Designing a minibinder against an NADPH-dependent FMN reductase

A tyrosine in a loop, flanked by glycine and proline, marks the binding site on this NADPH-dependent FMN reductase from Micrococcales. Around it lie acidic and hydrophobic side chains, and facing it is a helical minibinder of 70 residues. Structures and outcomes here are all computed, with no binding measurements behind them.

Target sequence: MSTVNISIITGGLALHSSSAQLADRFKDAVKAEATNRDLQPSIRTHHLSQYCYEIADFISNGYPEGELEALIAEVQDTDGIITVSPTFQASYSGLFKSFWDLLSMDDVAGTPTILGATGGSPRQSMVLDYAMRPLFTFLHADVVPTAIYATPNDLSVTETLAERVHQSARELLDRIQRRARN

Starting binder: GELTMKEKLKLVADDPSSPYSELARSAYEFIAANPGGDEKELLKEFFRQYGDLFSDQPPPARRKLVEQVK

This is the structural model for those sequences.
């Protein structure tokens, strides 16, 4: 059984957020899909709300320290990324963008990546295509085709998102495995 | 001995293959202009004043430079 490291990064403002709920759905789907592949996922979840002072300090002084430095190092070394933002002011959250501004192509190019977003209105689902995907495409991450936008209603009913969440998980694990063989 | 942060900055500044050489040169000169100061705090102050002037992508460039010289 091979171990695969997966890092989950959420951009909600609190530990208990819609973005954290969607991230949990991806986490569970990856665990289930990994069983079918003889893989042992090592999954670590980071809520950027717990890093906001460190991110602001780094933006001001450019000097990476502490838990934020360790998080950046983890993202550089991980086999796969799952990253989820709430939709604030028609885009990813400022906190989400502030973290990802700290990374460069050298850090995440080729890393298999799932994108997720949450919001109160289905009308904002295009945030995945007009904001999220361009950001990670610029970083040259290997963004999986199936991205998930979820409303609170979607998250309240397990079956609504299940097939697509598992599709994203399969796409992620496929890319992780192909990269490991190469 | 171990090299100081200022000395490590000069090595990066003098490396023609480094994409951070111009940023490092400017940081080195800022610190050198303040002899006897705390080099870590001077580097932070340099970034607060000038850090956007030397890279298309300032935050990761600053992080990558600091990782080489801390």
């Amino acid at each position: 059984m091979s171990t695969v490291n997966i890092s989950i990064i959420t951009g909600g403002l609190a530990l208990h957020s819609s973005s954290a709920q969607l991230a949990d759905r991806f986490k569970d789907a990856v665990k289930a899909e990994a069983t079918n592949r003889d893989l042992q996922p090592s999954i670590r979840t980071h809520h950027l709300s717990q890093y906001c002072y460190e991110i602001a300090d780094f933006i001001s002084n450019g000097y990476p320290e502490g838990e934020l430095e360790a998080l950046i190092a983890e993202v550089q070394d991980t086999d796969g990324i799952i990253t989820v933002s709430p939709t604030f002011q028609a885009s990813y959250s400022g906190l989400f963008k502030s973290f990802w501004d700290l990374l460069s192509m050298d850090d995440v190019a080729g890393t298999p990546t799932i994108l997720g977003a949450t919001g109160g209105s289905p009308r904002q689902s295009m945030v995945l295509d007009y904001a999220m995907r361009p950001l990670f495409t610029f970083l040259h991450a290997d963004v999986v085709p199936t991205a998930i936008y979820a409303t609170p209603n979607d998250l309240s009913v397990t079956e609504t998102l299940a097939e697509r969440v598992h599709q994203s998980a399969r796409e992620l694990l496929d890319r992780i495995q192909r990269r490991a063989r190469n | 001995g171990e090299l100081t942060m200022k000395e490590k900055l000069k090595l990066v500044a003098d490396d023609p293959s480094s994409p951070y050489s111009e940023l490092a040169r400017s940081a080195y000169e800022f610190i050198a202009a303040n002899p006897g100061g705390d080099e870590k705090e001077l580097l932070k102050e340099f970034f607060r004043q000038y850090g956007d002037l030397f890279s298309d992508q300032p935050p990761p460039a600053r992080r990558k430079l600091v990782e080489q010289v801390k």

The binder meets the target's loop, G62 to E65, with its third and fourth helices and its tail, and the fourth helix also reaches target L102 and D107. Each variant carries substitutions in the binder and is compared with the incumbent, the best design so far.

What happens with F to K at position 47?

Prediction: The variant is far less likely to bind, by the model. Binder F47, in the third helix, lies against target N61 and G62, whereas the lysine variant cannot be placed reliably. Glycine leaves backbone exposed, which a flat ring probably covers better than a flexible, charged chain.

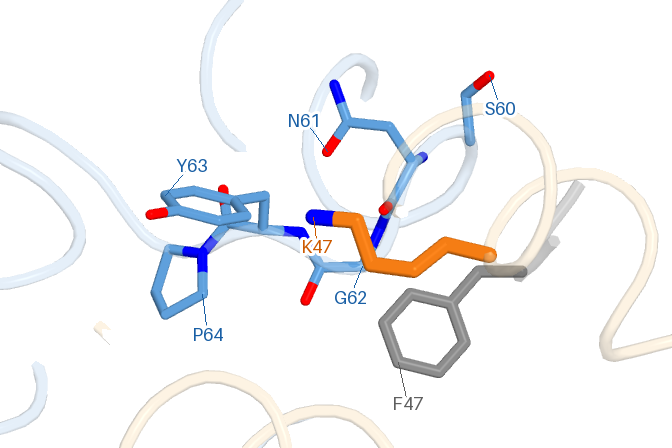
F to K at position 47 near target N61 and G62, laid onto the earlier pose, with the old side chain gray, the new one orange and target residues blue. Throughout, dashed lines are the polar contacts of just the one model drawn; a bond that most other predictions lack is treated as absent in the text.

What about K to M at position 40, R to Y at 48, P to R at 60 and K to L at 70?

Prediction: Binding becomes much less likely. The original lysines pair with target E65 and E69, binder R48 touches target N61, and binder P60 rests on target L102 through S104. Lost charge pairing may contribute, but the pose is uncertain and no substitution can be singled out.

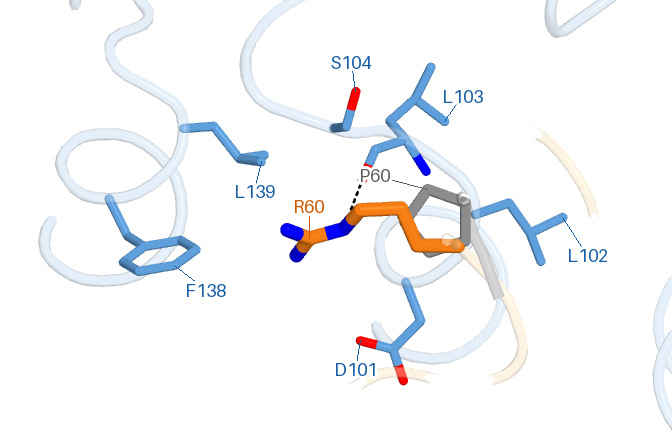
P to R at position 60, with target L102, L103 and S104.

How does K to R at position 70 fare?

Prediction: The chance of binding is about the same, and the incumbent stays. At the binder's tail, arginine does what lysine does: it touches target Y63, hydrogen-bonds to the P64 backbone and forms a salt bridge with E69. Either long, positive side chain seems to serve.

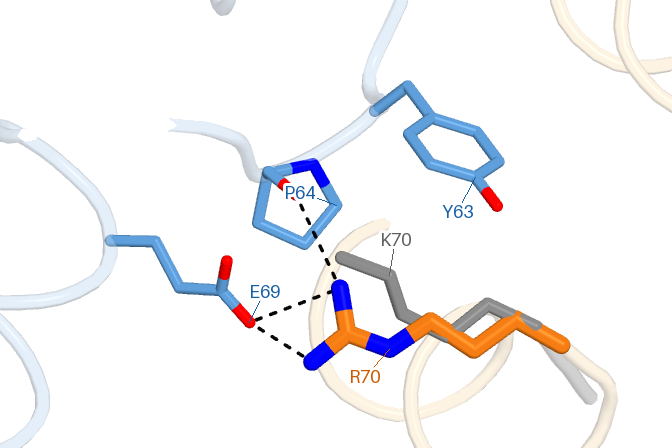
K to R at position 70, with target Y63, P64 and E69.

What follows from F to L at position 47, Q to I at 57, P to F at 60 and R to T at 63?

Prediction: The model rates binding less likely, and leaves the new contacts unresolved. The incumbent's R63 reaches target F58, P64 and I72, hydrogen-bonds to the L102 backbone and pairs with D107. Short, neutral threonine could hardly do all that, though the changes facing target G62, F138 and L102 may also count.

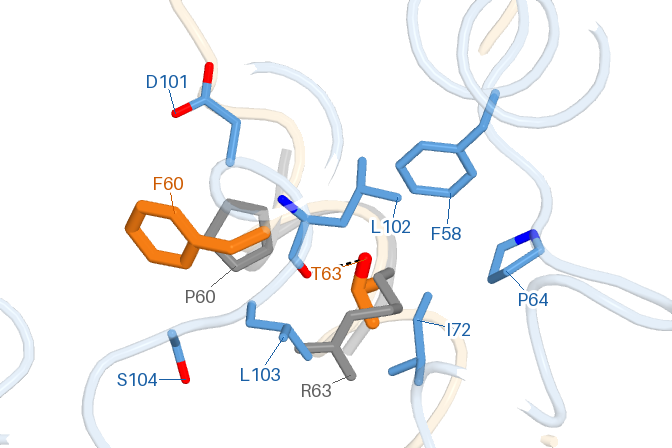
R to T at position 63 and P to F at 60, with target F58, I72 and L102.

And K to Q at position 64?

Prediction: This variant is less likely to bind, by the model. Binder K64, in the fourth helix, forms a salt bridge with target D107. No dependable pose emerges with glutamine, which is polar but neutral, suggesting that the charge matters.

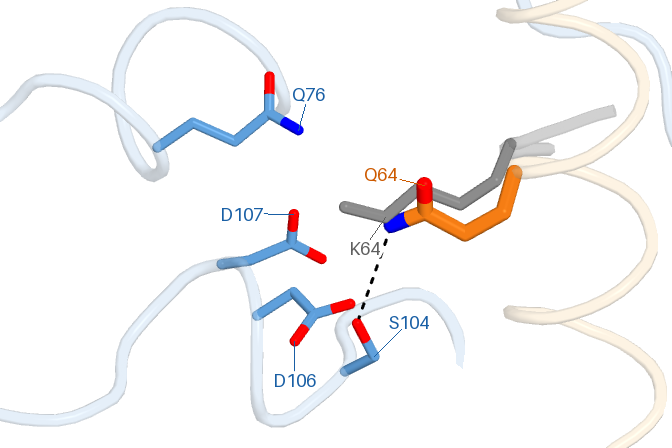
K to Q at position 64, with target D106 and D107.

What comes of R to E at position 48, R to K at 63, K to G at 64 and K to N at 70?

Prediction: The likelihood of binding drops steeply, and the pose is unsettled. Three of the substitutions remove positive charge beside an acidic surface, including partners of target D107 and E69. Glycine may also loosen the helix, but these effects cannot be separated.

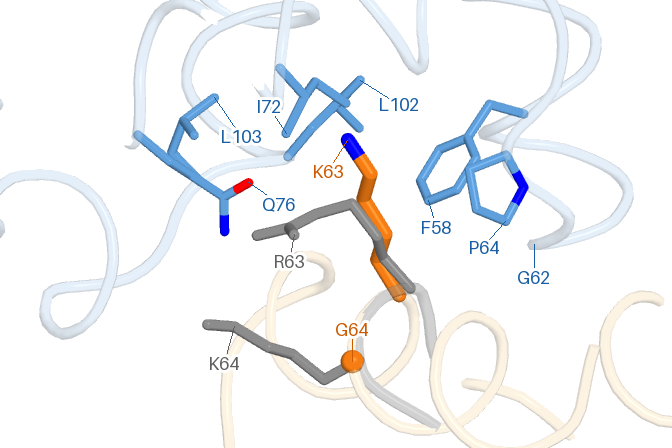
R to K at position 63 and K to G at 64, laid onto the earlier pose near target F58, P64 and I72.

How about K to W at position 70?

Prediction: Tryptophan makes binding less likely, with no trustworthy placement. Its ring might lie against target Y63, but cannot form a salt bridge with E69. Since arginine is tolerated, the trouble is plausibly lost charge or rigid bulk.

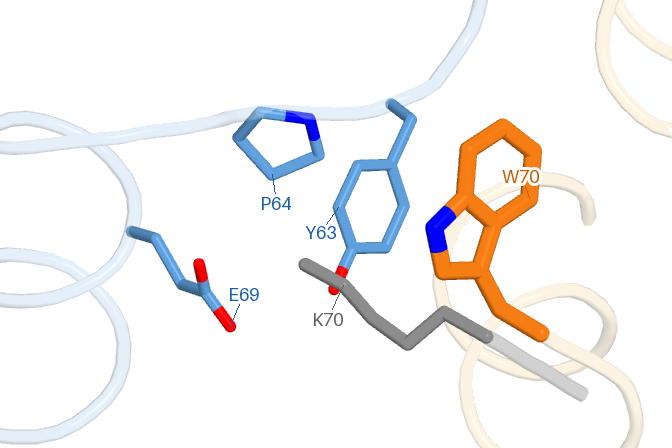
K to W at position 70, with target Y63, P64 and E69.

What does K to Y at position 40 do?

Prediction: By the model, the variant is less likely to bind. Binder K40, in the third helix, both touches target Y63 and pairs with E65. Tyrosine's contacts are unknown, but it can offer packing only without the charge, which appears to be a poor trade.

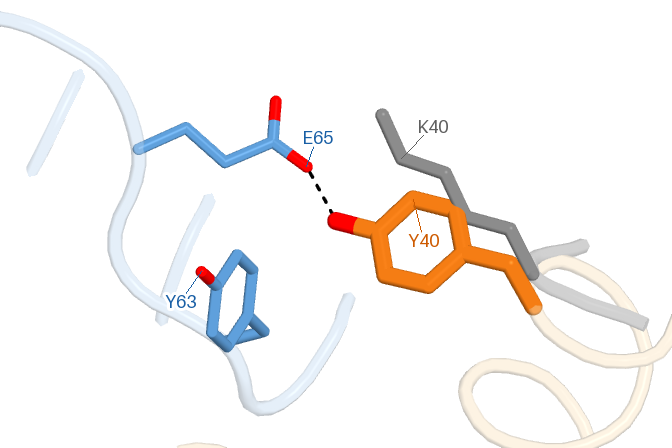
K to Y at position 40, with target Y63 and E65.

What about F to Y at position 47?

Prediction: Binding is about as likely as before, so phenylalanine remains. Both rings rest on target N61 and G62, and the hydroxyl gains no new partner. Set beside the lysine result, this points to the ring as the useful part.

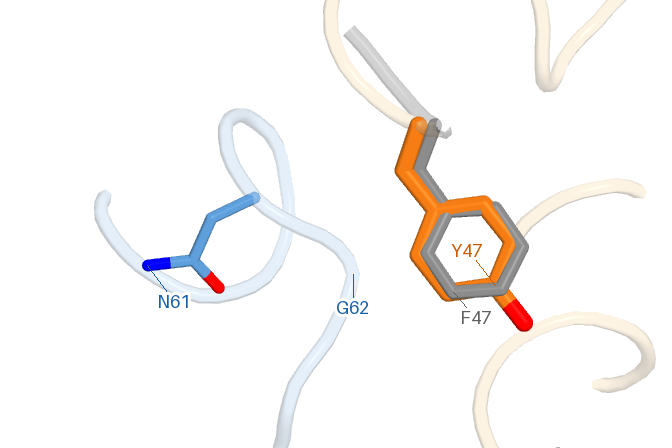
F to Y at position 47, with target N61 and G62.

Where do K to R at position 40, F to A at 47, V to I at 66 and K to I at 70 lead?

Prediction: This combination is far less likely to bind, and the model cannot settle its position. Alanine removes the ring over target G62, and isoleucine at 70 removes a partner of target E69. Those losses could mask any effect of the milder changes beside target Y63.

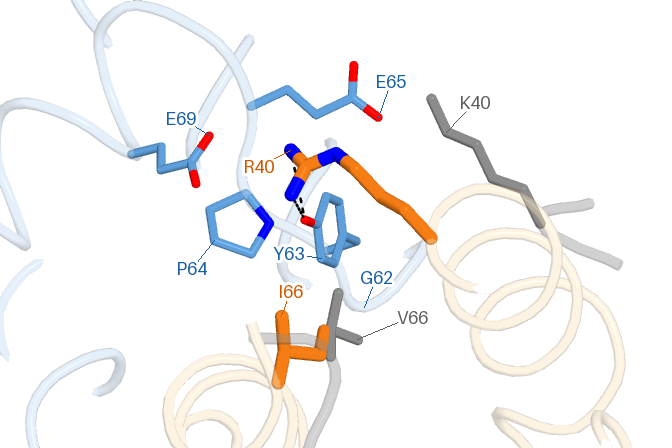
V to I at position 66 and K to R at 40, with target Y63, P64 and E65.

What happens with K to V at position 44, P to L at 59, R to M at 62 and V to I at 66?

Prediction: The model finds binding less likely and offers no firm pose. Valine cannot reproduce binder K44's salt bridge with target E65, nor methionine the hydrogen bond from binder R62 to the target's I59 backbone. Which change is responsible remains open.

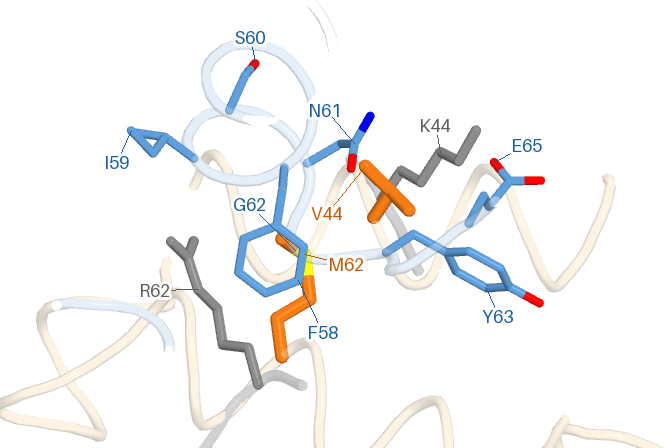
K to V at position 44 and R to M at 62, laid onto the earlier pose near target I59, G62 and E65.

What if P to L at position 59 comes alone?

Prediction: The variant is more likely to bind, by the model, and becomes the incumbent. At the start of the fourth helix, proline touches only target L102, while leucine also reaches F58, I59 and D101. The larger side chain probably fills this mostly hydrophobic patch better. The preceding loss therefore seems to come from the accompanying substitutions or their combination.

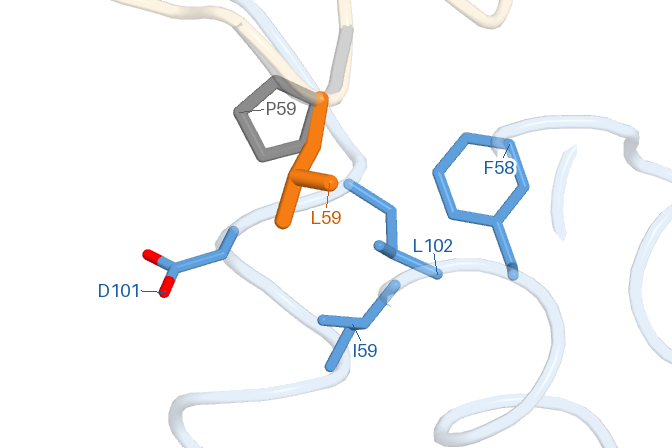
P to L at position 59, with target F58, I59, D101 and L102.

How do K to R at position 44, F to W at 47, R to E at 62 and K to R at 64 fare?

Prediction: Together they make binding much less likely, with no reliable pose. The arginines preserve the charges facing target E65 and D107. Tryptophan might crowd the target's loop, and glutamate cannot donate a hydrogen bond to its I59 backbone, but neither is tested alone.

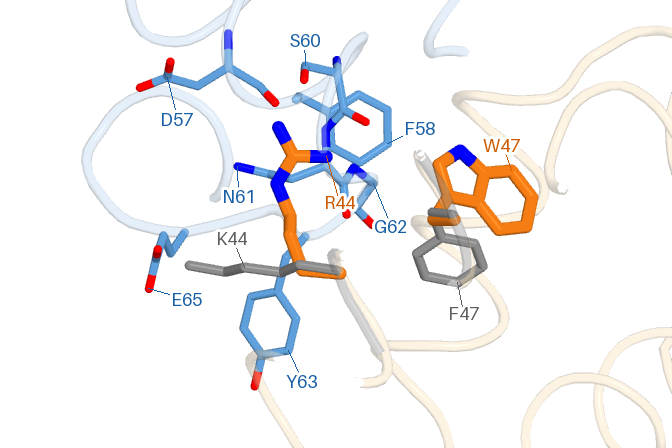
K to R at position 44 and F to W at 47, laid onto the earlier pose near target N61, G62 and E65.

What about L to I at position 43, Q to K at 57, P to S at 60 and K to R at 70?

Prediction: The variant is less likely to bind. Binder I43 sits more firmly on target Y63, R70 keeps the lysine's contacts, and K64 gains a salt bridge with target D106. However, binder K57 leaves target F138, S60 loses target L102, and L59 loses target F58. The lost hydrophobic packing may outweigh the gains.

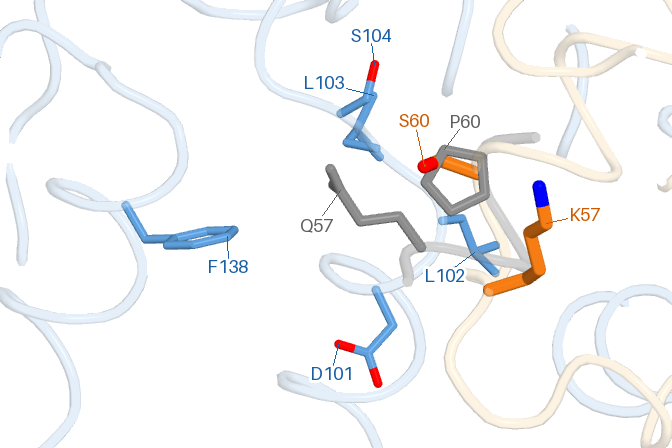
P to S at position 60 and Q to K at 57, with target L102, L103 and F138.

What follows from S to A at position 26, I to M at 31, R to M at 62 and E to L at 67?

Prediction: By the model, this variant is far more likely to bind, and all four substitutions enter the incumbent. Binder L67 settles against target P64 and E69, where glutamate makes no steady contact and might be repelled. Binder M62 stays on target G62 but gives up the hydrogen bond to I59. Positions 26 and 31, in the second helix, make no steady target contact before or after.

Elsewhere, binder R63 trades its hydrogen bond to the target's L102 backbone for one to Q76 and a salt bridge with E69. Binder F47 adds target S60, while Q57 leaves target F138 and L59 leaves target D101. Leucine at 67 is an appealing explanation, but the gain belongs to the set.

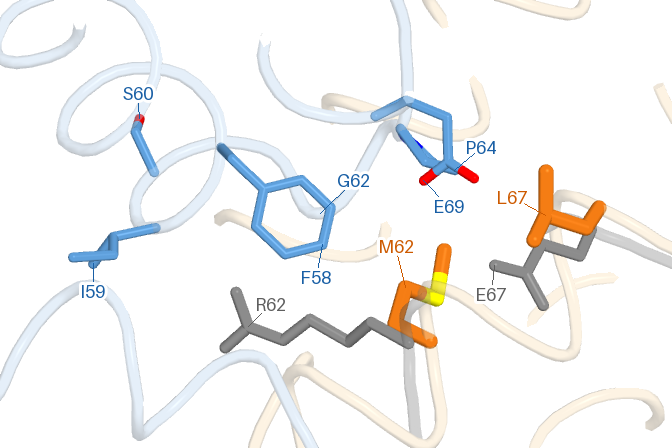
R to M at position 62 and E to L at 67, with target I59, G62, P64 and E69.

What comes of L to K at position 43, F to E at 47, P to L at 60 and V to T at 66?

Prediction: Binding is far less likely, and the pose is in doubt. Charges replace the ring over target S60 through G62 and a leucine that only grazes the target, while polar threonine replaces the valine against target Y63 and P64. Lost nonpolar cover is a plausible cause, though position 60 changes too.

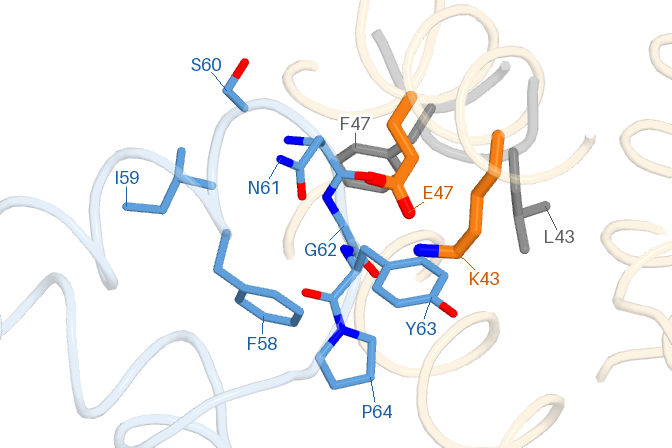
F to E at position 47 and L to K at 43, laid onto the earlier pose near target N61, G62 and Y63.

And L to E at position 43, F to L at 47, L to V at 59 and P to V at 60?

Prediction: The model considers this variant much less likely to bind and cannot place it with confidence. The ring over target G62 is gone, and valine may fall short of target F58 and I59, which leucine reaches. The added acid and the lost proline could also contribute.

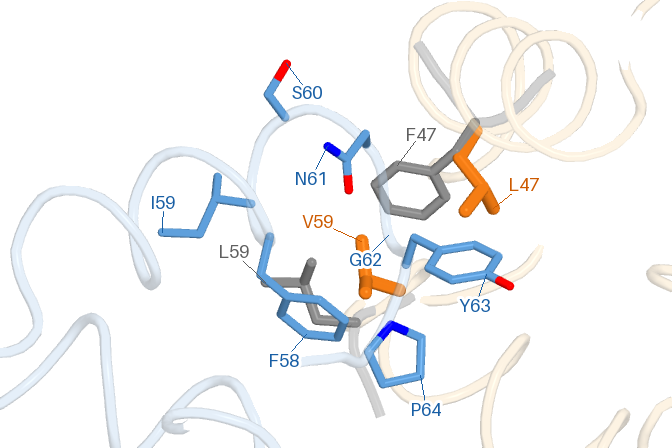
F to L at position 47 and L to V at 59, laid onto the earlier pose near target F58, I59 and G62.

The best design overall carries S to A at position 26, I to M at 31, P to L at 59, R to M at 62 and E to L at 67. It is far more likely to bind than the start, by the model, and its interface is predicted with confidence.

Final binder: GELTMKEKLKLVADDPSSPYSELARAAYEFMAANPGGDEKELLKEFFRQYGDLFSDQPLPAMRKLVLQVK

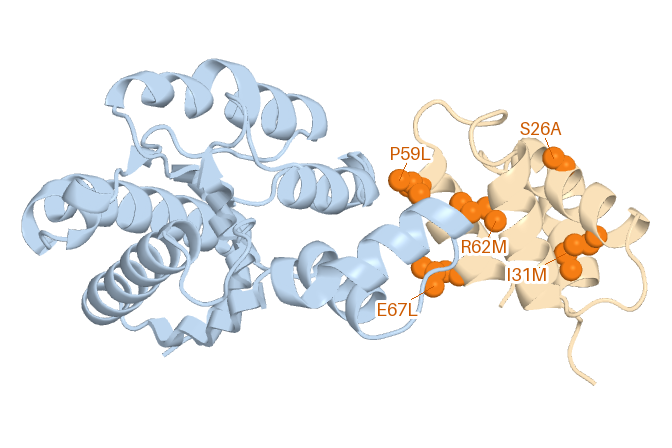
The final complex, with the target pale blue, the binder pale orange and side chains that differ from the start as orange spheres.

For this target, the predictions favor nonpolar packing edged with positive charge. Single substitutions support phenylalanine or tyrosine at binder position 47 over target N61 and G62, and leucine at 59 against target F58, I59 and L102. They also support lysine at 40 for target E65, lysine at 64 for target D107, and lysine or arginine at 70 beside target Y63 and P64.

The evidence is less direct for the binder's K44, P60, M62, R63, V66 and L67, which contact the target in the final model but are only varied in groups. The predictions argue against putting a charge in place of the ring at 47, or trading the lysines at 40, 64 and 70 for neutral side chains, even where an aromatic ring looks like a natural partner for the target's tyrosine.